The target is an L,D-TPase catalytic domain-containing protein from Verrucomicrobiales.

Target sequence: MRPSPANRTWPEADTRIEVSIQEQALTLFKNEERQFSVPVSTGAKGIGFSEGSYQTPTGRFVIRERIGEGAPLHTFFKGRRPLGIGSSQSEDAILTRILWLEGLDEENSNTYRRYIYFHGTHEEDLIGRPASHGCIRLNNGDMLNLFAQVPLFTRVDIIK

Starting minibinder: MSEEEFVEWAMRATLDSIDRTLDKIKYNVEKEGDIDFLEFLLKELKENIEHYIKLAKRYIKLRQ

Structure prediction before any mutation:
Amino acid sequence: MRPSPANRTWPEADTRIEVSIQEQALTLFKNEERQFSVPVSTGAKGIGFSEGSYQTPTGRFVIRERIGEGAPLHTFFKGRRPLGIGSSQSEDAILTRILWLEGLDEENSNTYRRYIYFHGTHEEDLIGRPASHGCIRLNNGDMLNLFAQVPLFTRVDIIK
Amino acid sequence: MSEEEFVEWAMRATLDSIDRTLDKIKYNVEKEGDIDFLEFLLKELKENIEHYIKLAKRYIKLRQ
Repeated sequence: MRPSPANRTWPEADTRIEVSIQEQALTLFKNEERQFSVPVSTGAKGIGFSEGSYQTPTGRFVIRERIGEGAPLHTFFKGRRPLGIGSSQSEDAILTRILWLEGLDEENSNTYRRYIYFHGTHEEDLIGRPASHGCIRLNNGDMLNLFAQVPLFTRVDIIK
Repeated sequence: MSEEEFVEWAMRATLDSIDRTLDKIKYNVEKEGDIDFLEFLLKELKENIEHYIKLAKRYIKLRQ
């Protein structure tokens, strides 16, 4: 069993993200001081760990990869490659930035392979309620701001 | 998992990311010729290298 995030002495200034599925909100902490909270949209089918389920996993994670540094706001990503602004009209398009999650618990250990991200979206009008295919969507401005403050291997807790 | 074990795992994960980015750089230079994508990939590479150095320094200190 992997240790909990609370047992880690990961060497950084202690940046931590907490996502509440019930509240549909993301809060950033630095040294356990709340920096900001923003609304999110998580999986339309609630909590779960299965690929293709439209469910968002819970537990402990880290930011395994950061993708999109320097790209303009609203840049479209396909296969984690930036393709520019206005390249896709899909409502499930991945916009702005990608913060890619790796699970630290046994039951969420498939999270990286499920491509579960924090990312921006065309569907900003749905932010604040469950509407995704499992990823955690943010307003594009919020996604850009979050990305700027989140280093690699930042702790992420996703709670009910 | 101890901090030493976590840092060691994170180092391997970061090296995997570096390796994949280098593969993308090579393919782009040889086949695609997309300068904007090359600069994007070089930024990713730089970020991962800097993070690896930080992890490696921490790993060395943990073993002292």

All structures and binding changes described here are computed predictions, and none has been checked by measurement.

## Mutant 1: E3Q

In helix 1 of the starting design, the first reference, E3 grazes target T9, W10 and P11. Is E3Q worth making?

Probably not, as binding is predicted to fall. Q3 rests against target R8, but losing the negative charge may outweigh that contact.

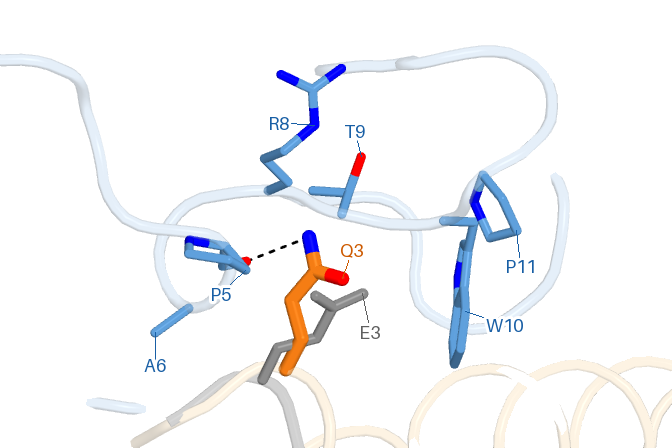
E3Q beside target R8, T9, W10 and P11, with the old side chain gray, the new one orange and target residues blue. Here and below, any dashes link polar atoms that lie close in one sampled model; the text goes by what most predictions agree on, which may be fewer bonds.

## Mutant 2: R58Q

Binder R58, in helix 2, brushes target P11. What effect should R58Q have?

Essentially none is expected, so the reference stays. Q58 brushes the same proline, suggesting that the positive charge contributes little.

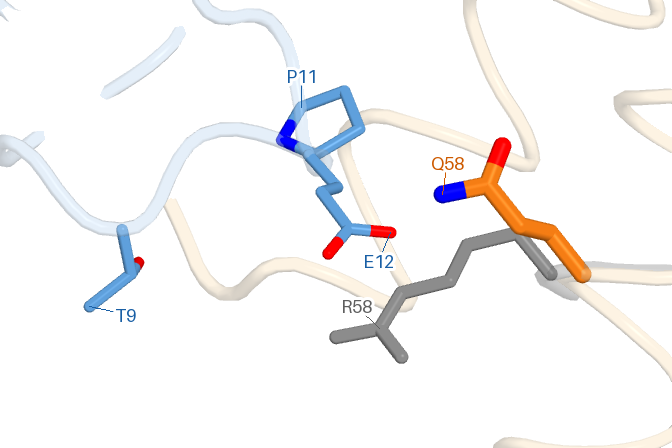
R58Q near target T9, P11 and E12.

## Mutant 3: N48S

Binder N48, in helix 2, just reaches target L152. Could N48S tighten the hold?

No, a looser hold is predicted. The shorter serine makes no lasting target contact, so asparagine's light touch may matter.

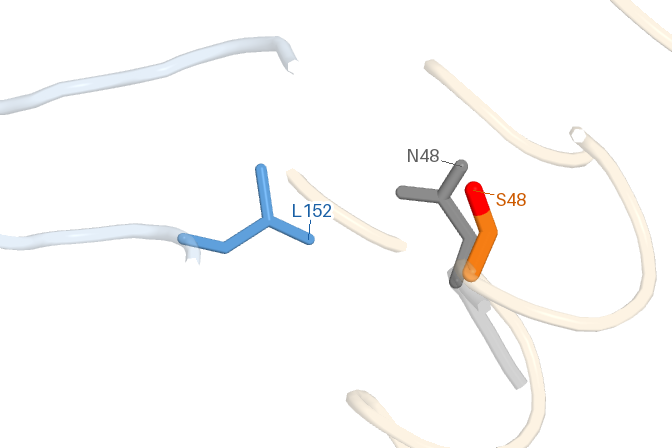
N48S beside target L152.

## Mutant 4: F37I

Binder F37, in helix 2, lies against target R81 and P82. Is F37I a good idea for binding?

No, predicted binding drops sharply. The binder adopts a different pose, with I37 against target R113. A branched side chain probably cannot replace a flat ring lying over arginine and proline.

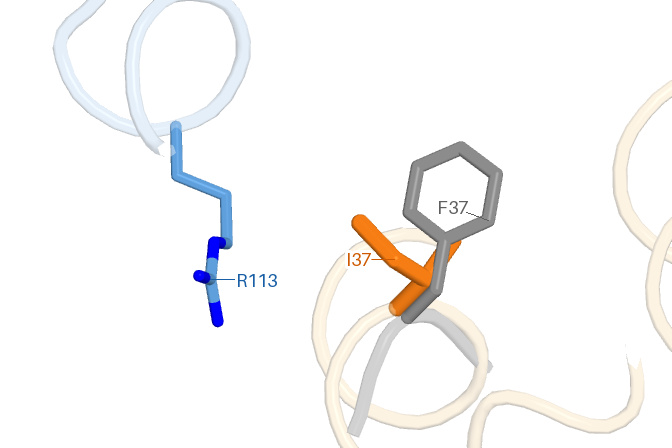
F37I near target R113, with the old binder laid onto the new pose.

## Mutant 5: F37Y

Is F37Y, which adds a hydroxyl to the binder ring lying on target R81 and P82, worthwhile?

Probably, yes. A gain in binding is predicted, and this mutant becomes the reference. Y37 keeps both partners, so the contacts alone do not explain the gain; its hydroxyl may suit the polar surroundings of the arginine.

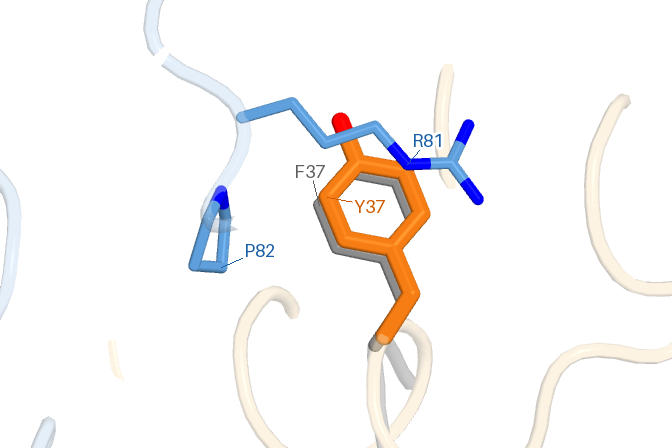
F37Y beside target R81 and P82.

## Mutant 6: T14Y

Binder T14, in helix 1, lightly touches target F153. What is the expected effect of T14Y?

Binding is expected to diminish greatly, and the binder can no longer be placed reliably. There is probably too little room here for tyrosine's ring.

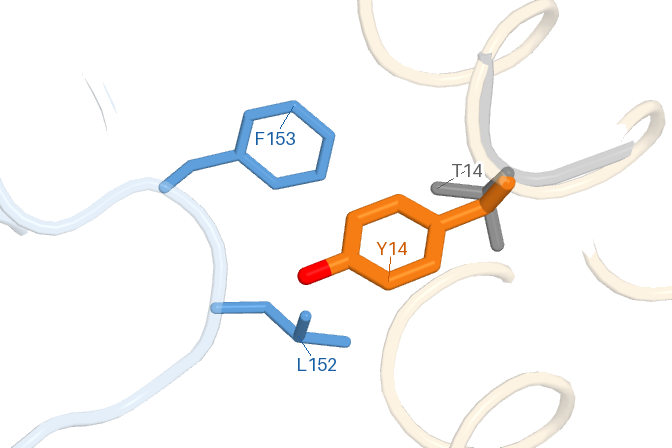
T14Y near target L152 and F153, with the mutant laid onto the earlier pose.

## Mutant 7: E3D+F40L+H51F

In the reference, binder E3 rests on target T9. In helix 2, F40 covers target I67, G68, F77 and P82, while H51 meets target L152 and F153. Could E3D+F40L+H51F give a tighter hold?

Yes, a tighter hold is predicted, and all three mutations join F37Y in the reference. D3 only grazes target T9, L40 retains target G68 and P82, and F51 adds target E12 to histidine's partners. Elsewhere, binder K43 reaches target E69, and binder R58 meets target P11 and hydrogen-bonds to the T9 backbone. Binder F6 leaves target F153, and binder S17 loses its hydrogen bond to target E65. Phenylalanine may suit the hydrophobic L152 and F153 patch better than histidine, but no mutation can be credited alone.

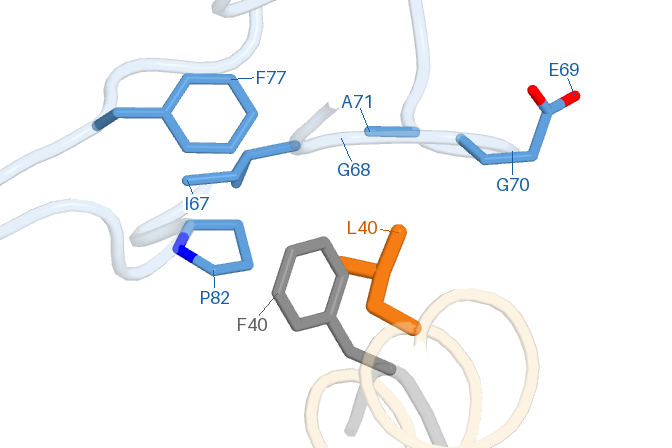
F40L among target I67, G68, F77 and P82.

## Mutant 8: D34L+F51W+L55F

D34, in the binder's loop, forms a salt bridge with target R81. In helix 2, F51 contacts target E12, L152 and F153, and L55 skims target W10 and P11. Is D34L+F51W+L55F a good idea?

No, predicted binding drops. L34 hardly reaches target R81, W51 loses target E12, and F55 settles on target W10 and F153. Binder T14 gains target F153, but binder E32 also loses its bridge to R81, and binder R58 loses its hydrogen bond and proline contact. The added packing probably cannot repay the lost polar interactions.

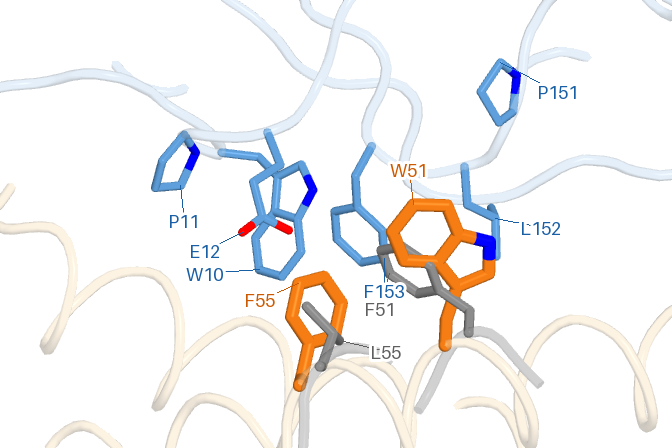
F51W+L55F near target W10, P11, L152 and F153.

## Mutant 9: F6I+L40A+E47D

Binder F6, in helix 1, leans on target W10, and L40 on target G68 and P82. Binder E47, in helix 2, lies against target L152 and R66, forming a salt bridge with the latter. Is F6I+L40A+E47D worth making?

Probably not, since predicted binding falls steeply. The pose shifts, I6 touches target W10 and P11, neither A40 nor D47 holds a contact, and binder R58 loses its hydrogen bond. Shortening several side chains together likely leaves helix 2 poorly anchored.

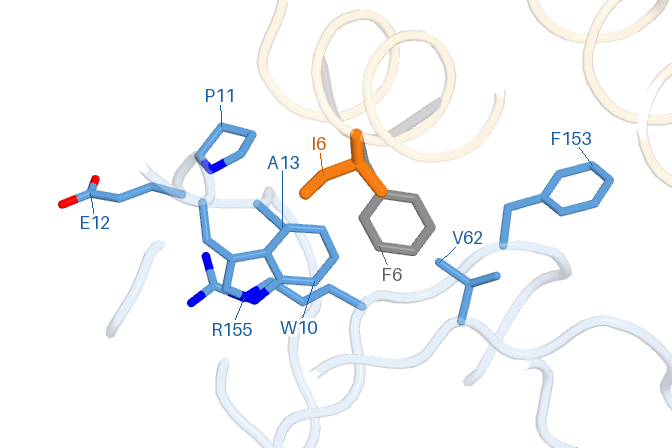
F6I near target W10 and P11, with the old binder laid onto the new pose.

## Mutant 10: V29I+L40F+N48D

Binder V29, in helix 1, has no lasting target contact; L40 meets target G68 and P82, and N48 grazes target L152. What should V29I+L40F+N48D do to binding?

It is expected to weaken binding greatly. I29 remains out of contact, F40 adds target I67 and F77, and D48 still grazes the leucine. Binder F51 gains target W10, while binder W9 and K43 lose target L104 and E69, respectively. These contacts do not clearly explain so large a fall, though a new charge beside leucine could be costly.

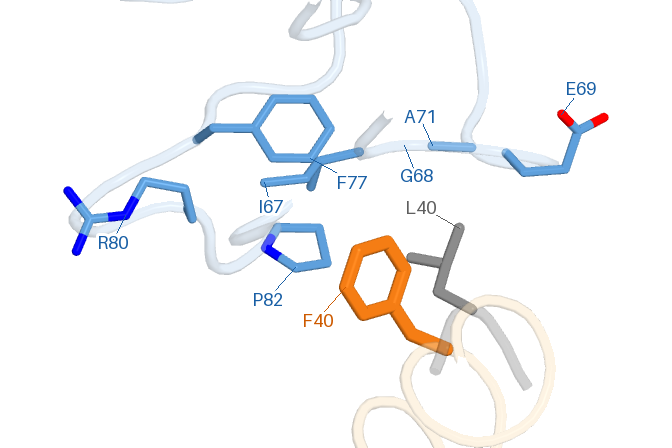
L40F among target I67, G68, F77 and P82.

## Mutant 11: L40F

Binder L40 sits on target G68 and P82. Could L40F alone tighten the hold?

No, the predicted hold stays similar, and the reference keeps leucine. F40 again adds target I67 and F77, yet either hydrophobic residue seems sufficient. This points to N48D, V29I or the combination as the problem in mutant 10.

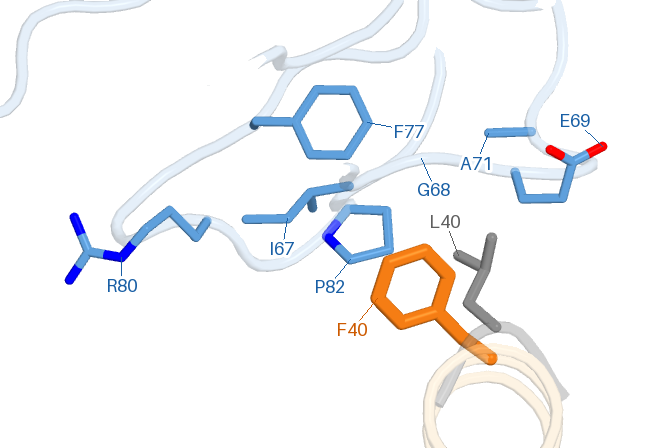
L40F beside target I67, G68, F77 and P82.

## Mutant 12: W9Q+A10F+L40W

In helix 1, binder W9 spans target V62, E102, L104 and F153, and A10 also meets target F153. Binder L40 contacts target G68 and P82. Is W9Q+A10F+L40W a good idea?

No, predicted binding is far weaker, and no dependable pose emerges. Removing a broad aromatic anchor while enlarging two other side chains may create both a gap and clashes, although their shares cannot be separated.

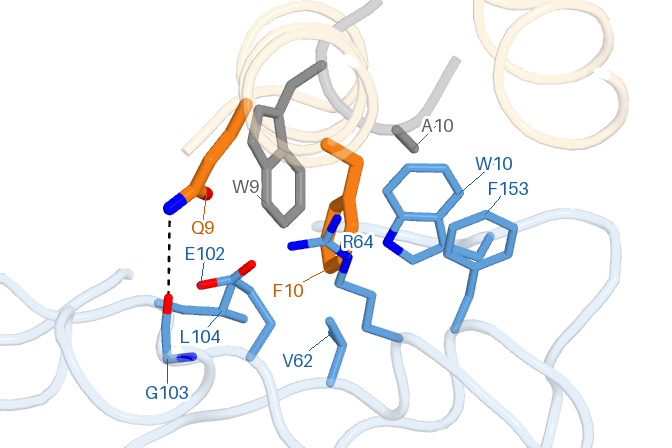
W9Q+A10F near target V62, E102, L104 and F153.

## Mutant 13: F6Y+R20H+R58P

Binder F6 touches target W10. R20, in helix 1, bridges to target E65 and hydrogen-bonds to target Y112, but lies near the like-charged target R64. Binder R58 contacts target T9 and P11, bonding to the former's backbone. Is F6Y+R20H+R58P worthwhile?

Not for binding: little change is expected, and the reference stays. Y6 adds target P3 and S4, while H20 and P58 make no lasting contacts. Binder E44 gains target I67, and binder E47 loses its packing against target R66. New contacts and reduced charge repulsion may offset the lost bonds.

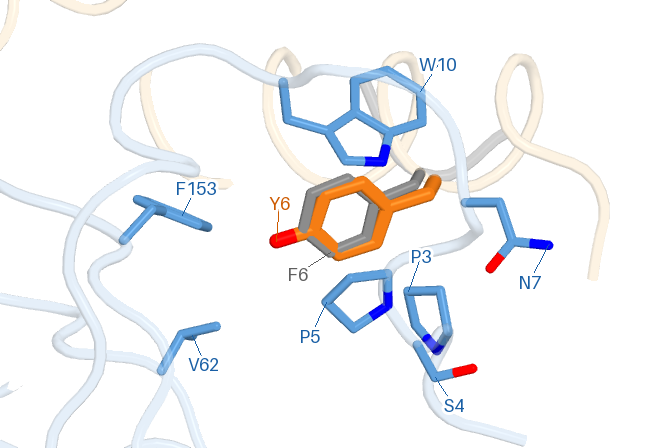
F6Y near target P3, S4 and W10.

## Mutant 14: F6V+S17R+E47I

Binder F6 rests on target W10, and S17, in helix 1, skims target R64 and E65. Binder E47 pairs with target R66 and touches target L152. What effect should F6V+S17R+E47I have?

Binding is expected to diminish. In a different pose, V6 meets target P11 and A13. R17 bridges to target E102, bonds to the target's G103 and D105 backbone and touches its S109. I47 makes a backbone hydrogen bond with target R64 and lies against target Y112 and R113. These new partners apparently cannot make up for the original arrangement.

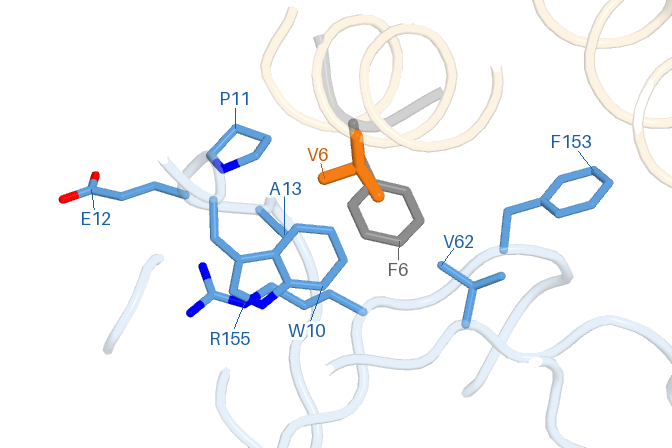
F6V near target W10, P11 and A13, with the old binder laid onto the new pose.

## Mutant 15: D3A

Binder D3 only brushes target T9. Could D3A strengthen the grip?

No, a much looser grip is predicted. A3 loses contact, the pose shifts, binder F6 leaves target W10, and binder R58 loses its hydrogen bond and proline contact. Together with E3Q, this suggests that an acidic residue helps position this end of the binder, perhaps by stabilizing the start of helix 1.

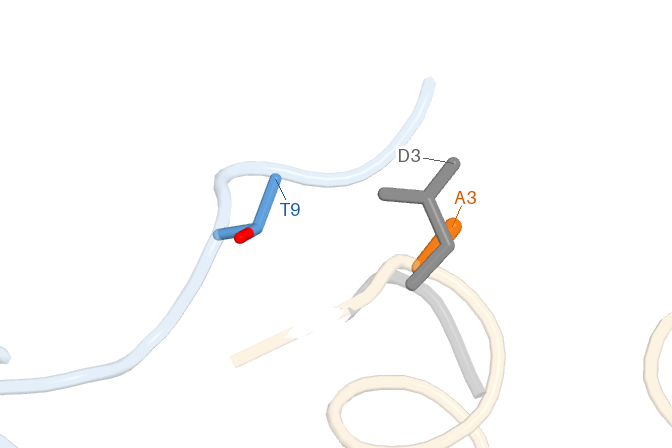
D3A beside target T9.

## Mutant 16: E47W

Binder E47 forms a salt bridge with target R66 and lies against target L152. Is E47W a good idea?

No, predicted binding drops severely, and the binder's placement becomes uncertain. Tryptophan removes the charge and adds bulk. Mutants containing aspartate or isoleucine here also fare worse, so glutamate's reach and charge may both matter.

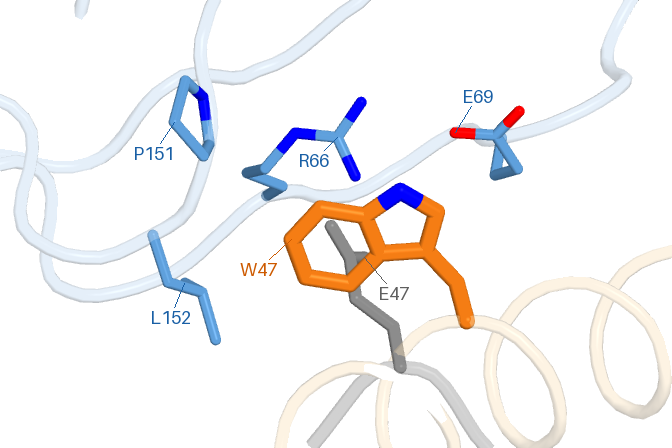
E47W near target R66, E69 and L152.

## Mutant 17: F51Y

Binder F51 nestles against target E12, L152 and F153. Is F51Y worth making?

Probably not, as weaker binding is predicted. Y51 trades target E12 for W10 and hydrogen-bonds to that tryptophan and the target's L152 backbone. Binder E44 gains target I67, while binder R58 loses its hydrogen bond. Burying the hydroxyl may cost more than its bonds return.

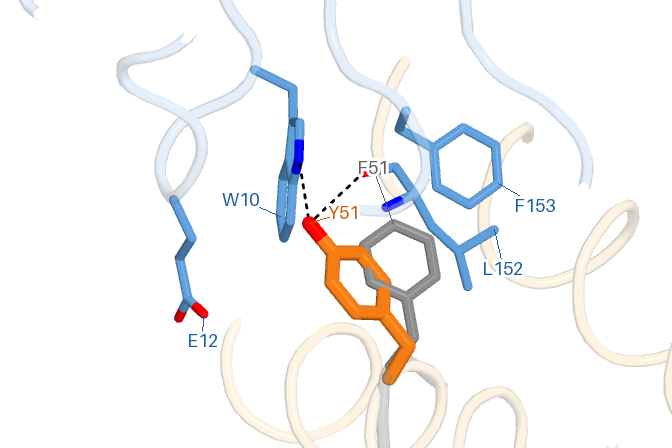
F51Y among target W10, E12, L152 and F153.

## Mutant 18: S17Y

Binder S17 lightly contacts target R64 and E65. What is the expected effect of S17Y?

Binding is expected to diminish greatly, with no reliable pose. As may also apply to arginine in mutant 14, tyrosine is probably too large for this space.

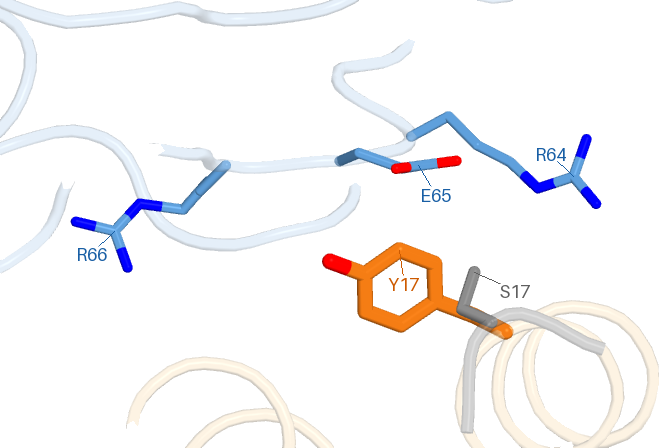
S17Y near target R64, E65 and R66.

## Mutant 19: S17T

Could S17T, which adds a methyl group to the binder serine skimming target R64 and E65, tighten the hold?

Yes, a tighter hold is predicted, and this mutant becomes the reference. T17 sits against target E65, although binder R58 leaves target P11. The methyl probably fills a small gap without crowding it.

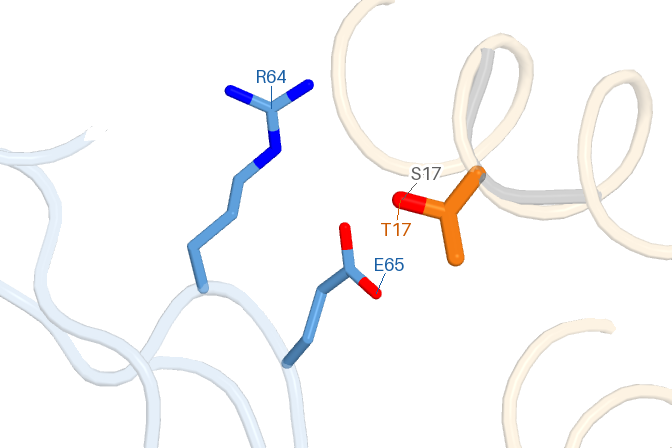
S17T beside target R64 and E65.

## What the target wants

The best design carries E3D+S17T+F37Y+F40L+H51F and is predicted to bind far better than the start, with a confidently modelled interface.

Final sequence: MSDEEFVEWAMRATLDTIDRTLDKIKYNVEKEGDIDYLELLLKELKENIEFYIKLAKRYIKLRQ

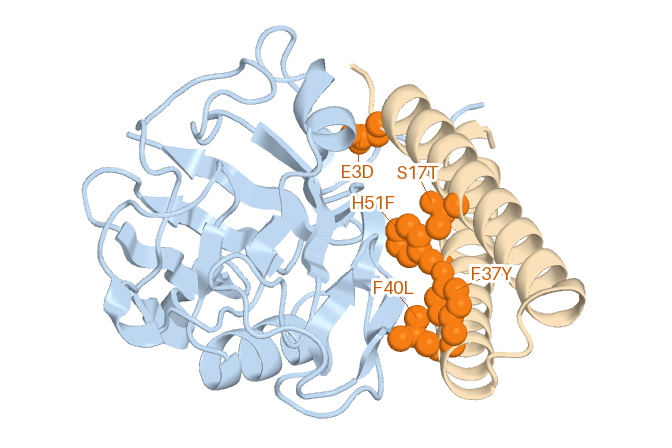
The final complex, with the target pale blue, the binder pale orange and side chains that differ from the start as orange spheres.

The predictions favor a binder that covers the target's hydrophobic V62, L104, L152 and F153 with W9, a small A10 and F51, although positions 9 and 10 are never varied alone. Around target R81 and P82, they favor an aromatic ring at binder position 37, preferably tyrosine, and leucine or phenylalanine at 40.

Among the binder's polar residues, they favor an acid at 3, threonine at 17, asparagine at 48 and glutamate at 47, facing target R66. Keeping binder E32 and D34 paired with target R81 also appears useful, while position 58 seems tolerant.

The predictions disfavor bulky rings at binder positions 14, 17 and 47, a hydroxyl on the ring at 51, and trading acidic residues for hydrophobic ones. Extra contacts alone do not guarantee better predicted binding, and every mutant that moves the pose fares worse.